The target was a bacterial Rieske domain-containing protein.

Target sequence: MKDSDQYIAVLDTSDIEMGHSVSVNLDGKNVLICNTEEGFFAVEDMCTHALIPLCGGLIQGTLISCPLHGAVFDLKTGEVMSPPAFEDLKTFKLKIEGTSIKVLKPET

Starting minibinder sequence: SGSKRAVVTEVMREMFEKYFKKMEKVAPEMAAEKKEKNRQYVEEMGKKMSPDFVDEMARLKLAGKRKEAEKGIAKWFNQQ

All structures and effects on binding were predicted computationally, not measured.

## Trial 1: Tyr19→Arg and Asn38→Gln

Against the target, the binder with Tyr19→Arg and Asn38→Gln was predicted to perform on par with the starting design, which remained the running best. In the binder's first helix, Tyr19 had covered target residues Val80 to Pro83 and Phe86. Arg19 kept only Val80 and Met81 but formed a salt bridge with target Glu79, while Gln38, in the second helix, settled against target Pro83. Gains and losses may have cancelled.

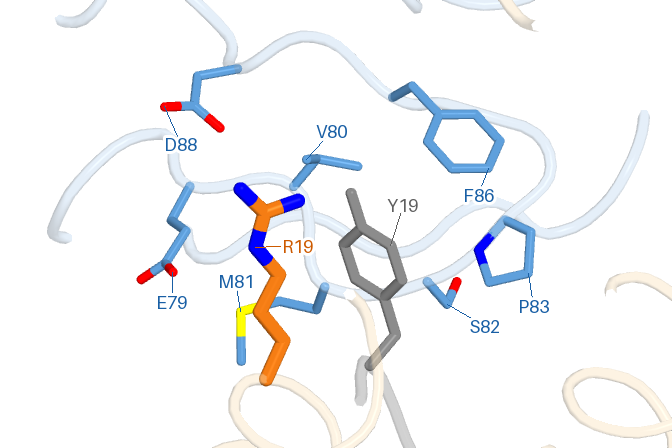
Tyr19→Arg, with the old side chain gray, the new one orange, and target residues including Glu79, Val80 and Met81 blue. Throughout, dashed lines are the polar contacts of just the one model drawn; some don't hold up in repeat predictions, and the text doesn't count them.

## Trial 2: Phe77→Ala

Modelling Phe77→Ala suggested essentially unchanged binding, and the mutation was not kept. Both side chains reached target Phe86 from the binder's fourth helix. Binder Met12 also came to rest on Phe86, perhaps offsetting the missing ring.

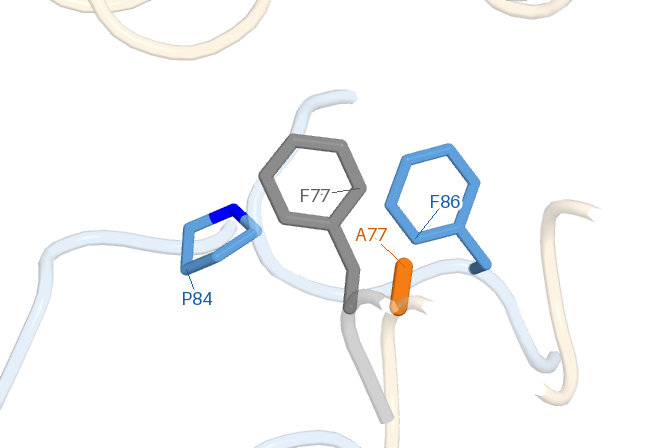
Phe77→Ala beside target Pro84 and Phe86.

## Trial 3: Tyr19→Ile and Met30→Trp

Tyr19→Ile and Met30→Trp produced predicted binding comparable to the running best's, and neither was retained. Ile19 preserved the tyrosine's target contacts except Pro83. In the second helix, Trp30 covered target Gln60, Leu63 and Val72, as methionine had, and added Ser65. Both sites apparently accepted other sizeable hydrophobic side chains.

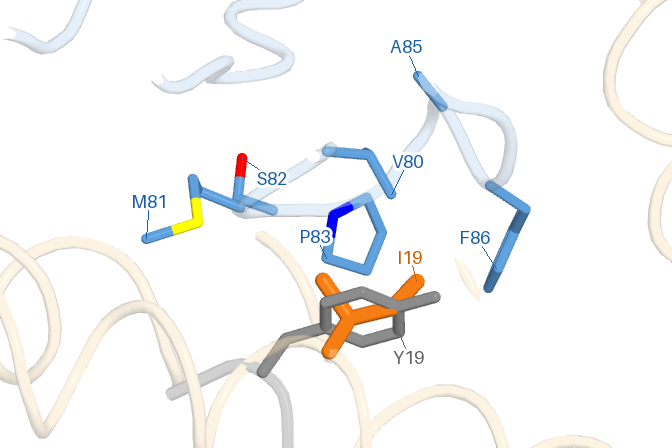
Tyr19→Ile with target Val80 to Pro83 and Phe86.

## Trial 4: Lys22→Phe and Gln80→Asn

Adding Lys22→Phe and Gln80→Asn to the binder was expected to make binding much weaker, and the variant could not be placed reliably on the target. First-helix Lys22 had made a salt bridge with target Glu79 and a hydrogen bond to the backbone of target Val80, neither possible for a phenyl ring. The binder's terminal Gln80 had only grazed target His49, making the lysine's loss the likelier cause.

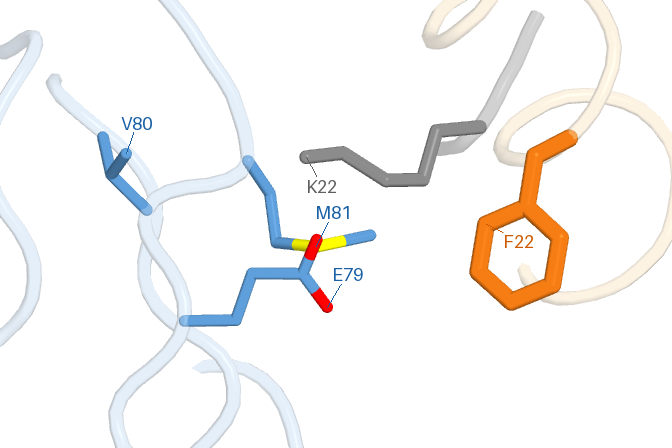
Lys22→Phe, superimposed on the earlier design's pose, near target Glu79, Val80 and Met81.

## Trial 5: Asn78→His

The Asn78→His variant was assessed next, and its computed binding was on par with the running best, which stayed in place. Fourth-helix Asn78 had hydrogen-bonded to target Glu87, whereas histidine merely brushed target Thr48 and Glu87. That bond seemed to contribute little.

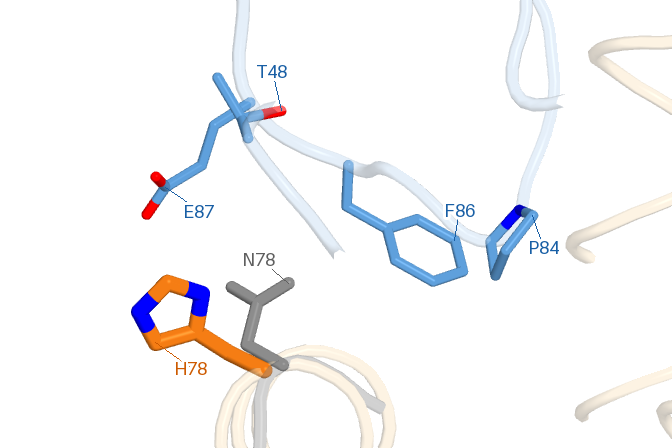
Asn78→His near target Thr48, Phe86 and Glu87.

## Trial 6: Phe16→Val and Phe20→Gln

The variant with Phe16→Val and Phe20→Gln was predicted to perform better than the running best, and it took over. Neither first-helix phenylalanine had made lasting target contact. Val16 now lay against target Pro83 and Phe86, while Gln20 stayed off the interface. Farther along the binder, Ala27 met target Gln60, and the Met30 backbone hydrogen-bonded to it. Removing bulky rings may have let the binder seat better, although neither mutation was tested alone.

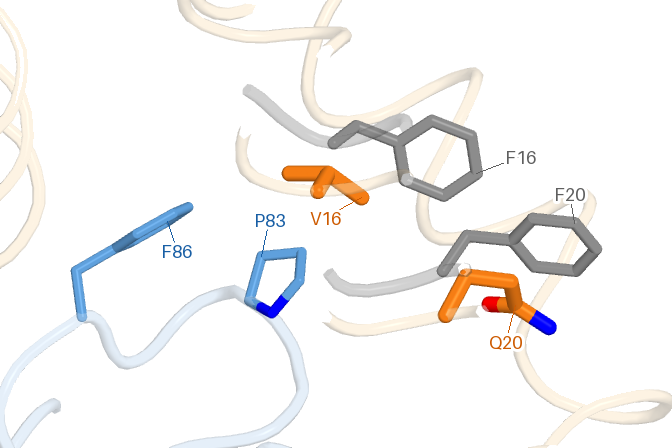
Phe16→Val and Phe20→Gln with target Pro83 and Phe86.

## Trial 7: Ala27→Phe and Met30→His

Calculations on Ala27→Phe with Met30→His suggested far poorer binding and yielded no dependable arrangement of the complex. Ala27, in the loop after the first helix, had sat against target Gln60 and Leu63, while Met30 had spread over target strand residues Leu58, Gln60, Leu63, Ser65 and Val72. Since tryptophan had earlier been tolerated at position 30, crowding at 27 or histidine's polarity seemed plausible causes.

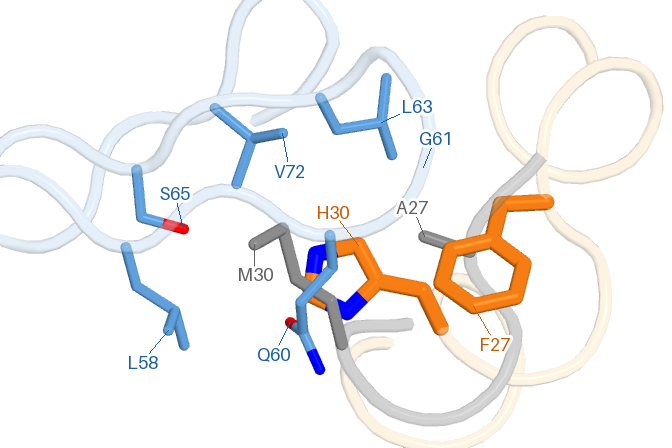
Ala27→Phe and Met30→His with target Leu58, Gln60, Leu63 and Val72.

## Trial 8: Val26→Leu

Compared with the running best, Val26→Leu produced tighter predicted binding, and it was carried forward. At the end of the first helix, both valine and leucine rested on target Leu63. No new partner appeared, and binder Met15 left target Phe86, so the longer leucine may simply have filled an existing hydrophobic contact better.

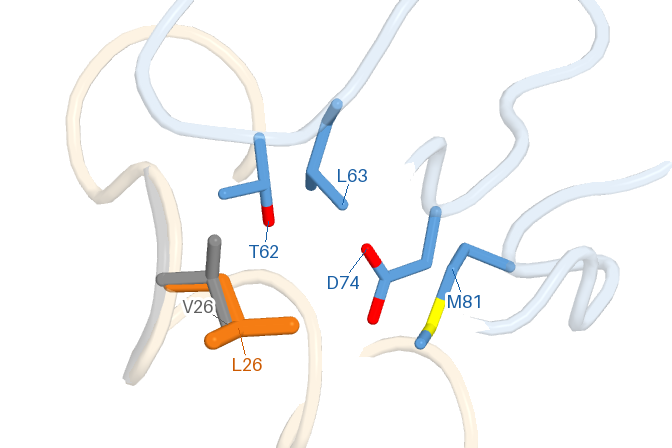
Val26→Leu near target Thr62, Leu63, Asp74 and Met81.

## Trial 9: Lys37→Leu and Asn38→Tyr

Introducing Lys37→Leu and Asn38→Tyr was expected to weaken binding greatly, and no trustworthy bound structure emerged. In the second helix, Lys37 had skimmed target His69, and Asn38 had hydrogen-bonded to target Ser82 while touching Pro83. Tyrosine may have been too large beside that target loop, but its effect could not be separated from leucine's.

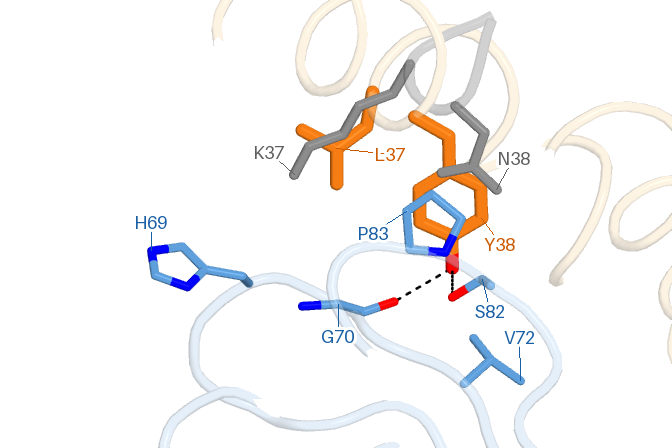
Lys37→Leu and Asn38→Tyr with target His69, Ser82 and Pro83.

## Trial 10: Lys22→His

For the Lys22→His variant, modelled binding was much weaker than that of the running best. Histidine still touched target Met81 but lost the salt bridge with target Glu79, and binder Met23 and Asn38 let go of target Ser82. Shorter and mostly uncharged, histidine was probably a poor partner for the glutamate.

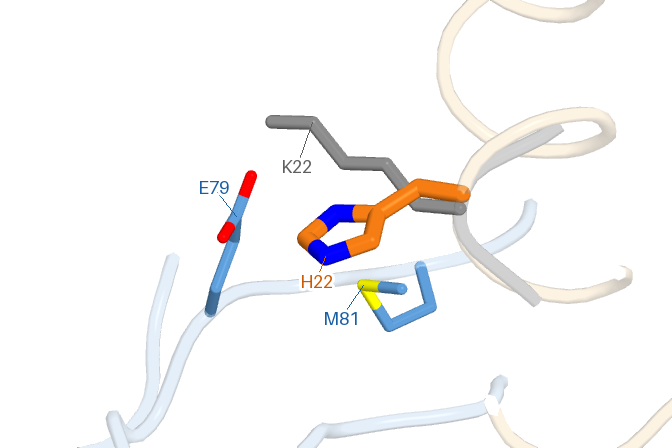
Lys22→His beside target Glu79 and Met81.

## Trial 11: Tyr19→Phe

Against the target, Tyr19→Phe was predicted to perform about as well as the running best, and it was not adopted. Phenylalanine kept target Val80, Met81 and Phe86 and added Ser82 and Pro83. The tyrosine hydroxyl thus appeared dispensable, and the broader contact brought no evident benefit.

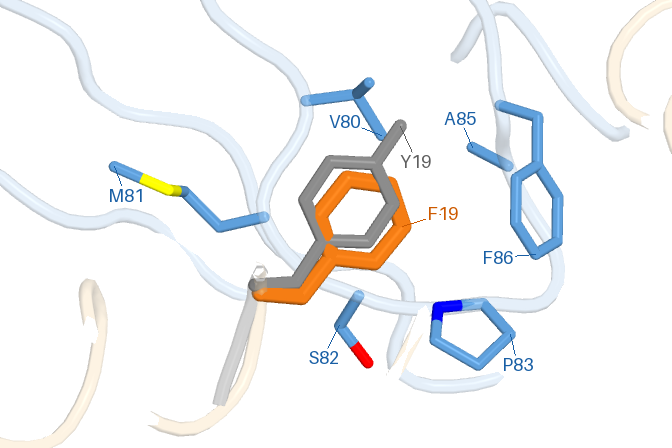
Tyr19→Phe with target Val80 to Pro83 and Phe86.

## Trial 12: Tyr19→Val and Met30→Ala

Modelling Tyr19→Val with Met30→Ala suggested much poorer binding. Val19 retained only target Met81, and Ala30 gave up methionine's broad hold on the target strands for a glancing touch of Gln60. Larger replacements at both positions had been tolerated in trial 3, so lost side-chain volume was a likely cause, though either site could have been responsible.

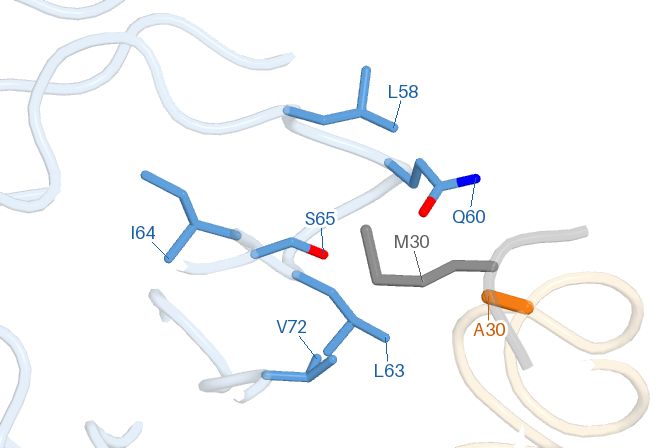
Met30→Ala with target Leu58, Gln60, Leu63, Ser65 and Val72.

## Trial 13: Leu26→Tyr

Leu26→Tyr produced far looser predicted binding than the running best. Tyrosine lost leucine's contact with target Leu63 and scarcely reached target Gly61. Taken with valine and leucine, this suggested a site suited to a medium aliphatic side chain and unable to use a long, polar-tipped ring.

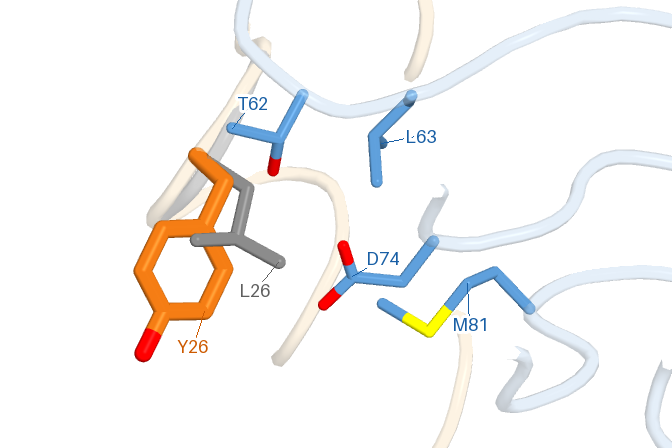
Leu26→Tyr near target Thr62, Leu63, Asp74 and Met81.

## Trial 14: Asn38→Gln and Phe77→Val

Adding Asn38→Gln and Phe77→Val was expected to make binding much weaker. Gln38 stayed on target Pro83 but lost the hydrogen bond to target Ser82, which binder Met23 also left. Val77 still met target Phe86. These contacts did not readily explain so large a drop, since Gln38 and a smaller residue at 77 had each been tolerated in variants of the starting design.

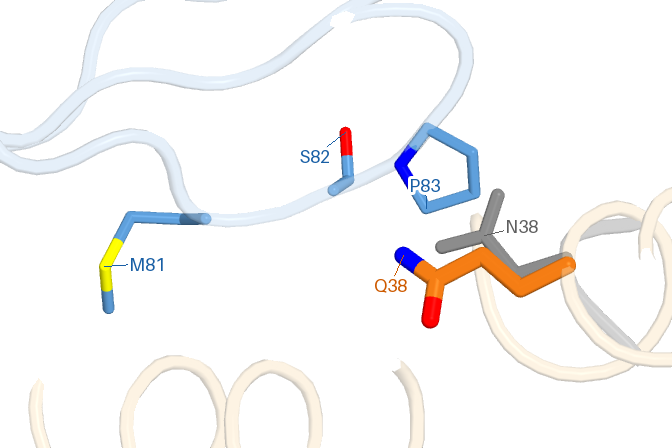
Asn38→Gln beside target Met81, Ser82 and Pro83.

## Trial 15: Lys22→Leu

Next came Lys22→Leu, whose computed binding was far weaker than that of the running best. Leucine preserved the contact with target Met81 but could not pair with target Glu79, and binder Asn38 lost its bond to target Ser82. As with phenylalanine and histidine, the missing positive charge was the likeliest explanation.

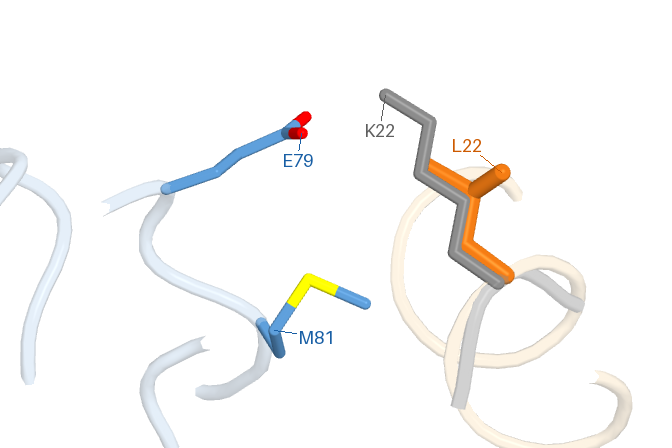
Lys22→Leu beside target Glu79 and Met81.

## Trial 16: Asn38→Leu and Asn78→Tyr

The variant with Asn38→Leu and Asn78→Tyr was predicted to perform far worse than the running best, and its position on the target was uncertain. Binder Asn38 had hydrogen-bonded to target Ser82, and binder Asn78 to the backbone of target Phe86. Bulkier, less polar replacements may have fitted this loop poorly, but neither could be singled out.

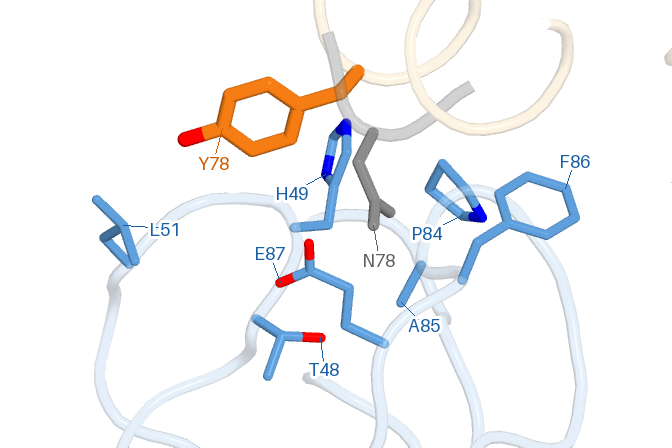
Asn78→Tyr near target Thr48, His49, Phe86 and Glu87.

## Trial 17: Tyr19→Lys

Calculations on Tyr19→Lys suggested better binding, and this variant became the running best. Lysine gave up target Phe86 but kept Met81, formed a salt bridge with Glu79 and hydrogen-bonded to the Val80 backbone. That backbone bond may have mattered, since arginine had made the salt bridge without it in trial 1, albeit in a different background. Binder Asn38 lost its bond to target Ser82, which was evidently not essential.

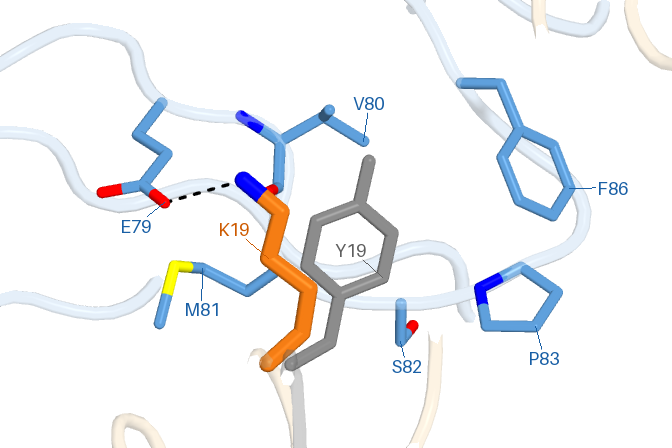
Tyr19→Lys with target Glu79, Val80, Met81 and Phe86.

## Trial 18: Met23→Phe

Compared with the running best, Met23→Phe produced much looser modelled binding. From the first helix, both side chains touched target Leu63, Val72, Met81 and Ser82. However, binder Lys19 lost target Val80 and Met81, and binder Ala27 lost target Gln60. The rigid ring may have displaced its neighbours where flexible methionine had fitted, outweighing hydrogen bonds regained by binder Asn38 and Asn78.

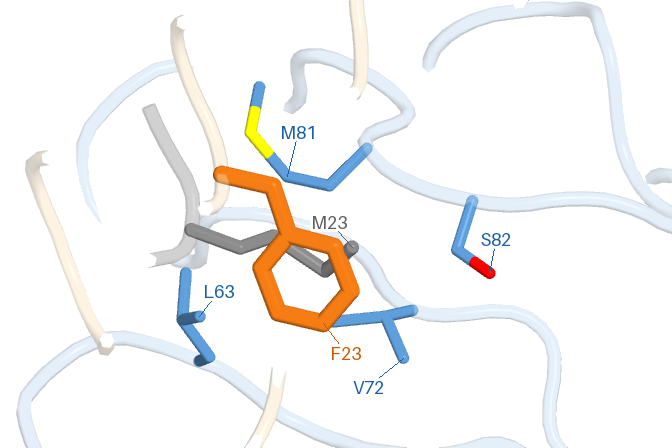
Met23→Phe among target Leu63, Val72, Met81 and Ser82.

## Trial 19: Val16→Ala and Lys34→Asn

Introducing Val16→Ala and Lys34→Asn was expected to weaken binding sharply. Ala16 no longer held target Pro83 and Phe86. Second-helix Lys34 had lain on target Val72 and hydrogen-bonded to target Ser65 and the Gly70 backbone, whereas asparagine only grazed Gly70. Both replacements were probably too short, though their shares of the loss were unknown.

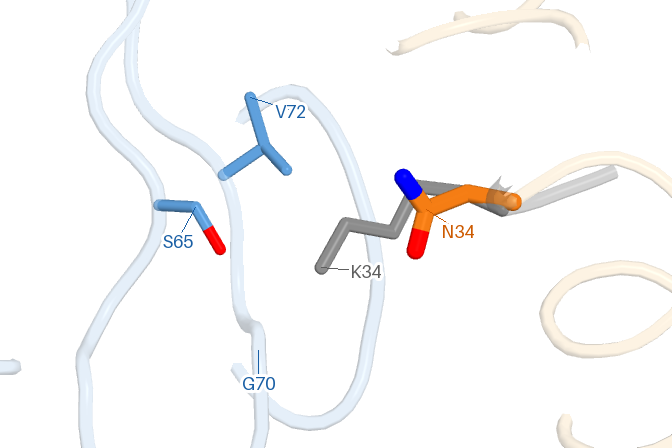
Lys34→Asn with target Ser65, Gly70 and Val72.

## The overall best design

The best design came from trial 17 and carried Phe16→Val, Tyr19→Lys, Phe20→Gln and Val26→Leu. Its predicted binding was far better than the starting design's, and its interface was modelled with confidence.

Final sequence: SGSKRAVVTEVMREMVEKKQKKMEKLAPEMAAEKKEKNRQYVEEMGKKMSPDFVDEMARLKLAGKRKEAEKGIAKWFNQQ

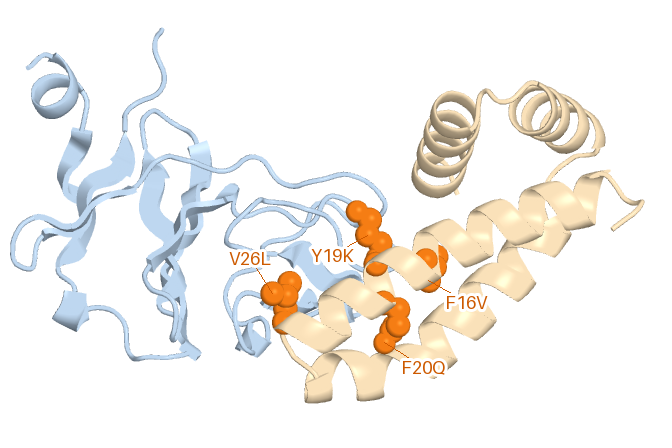
The final complex, with the target pale blue, the binder pale orange and side chains that differ from the start as orange spheres.

## What the predictions favored

Near target Glu79, the predictions favored lysines at binder positions 19 and 22, each forming a salt bridge while resting on target Met81. Position 19 tolerated several alternatives, but every variant lacking Lys22 fared far worse.

Over the target strands around Leu63 and Val72, they favored fitted, nonpolar binder side chains: methionine at 23, leucine at 26, alanine at 27 and a large residue such as methionine at 30. Beside these, binder Lys34 supplied a long hydrogen-bond donor for target Ser65 and Gly70. Along the target loop from Pro83 to Phe86, the preferred binder offered compact Val16, aromatic Tyr41 and Phe77, and small polar Asn38 and Asn78, with Gln20 away from the interface. Support for these was less direct, as most were changed in pairs and Tyr41 was never varied.

The predictions argued against removing the charge at binder position 22 and against aromatic rings at 23 or 26. More tentatively, because the mutations were paired, they argued against enlarging 27, placing bulky hydrophobic residues at 38, and shortening the final side chains at 16, 30 or 34.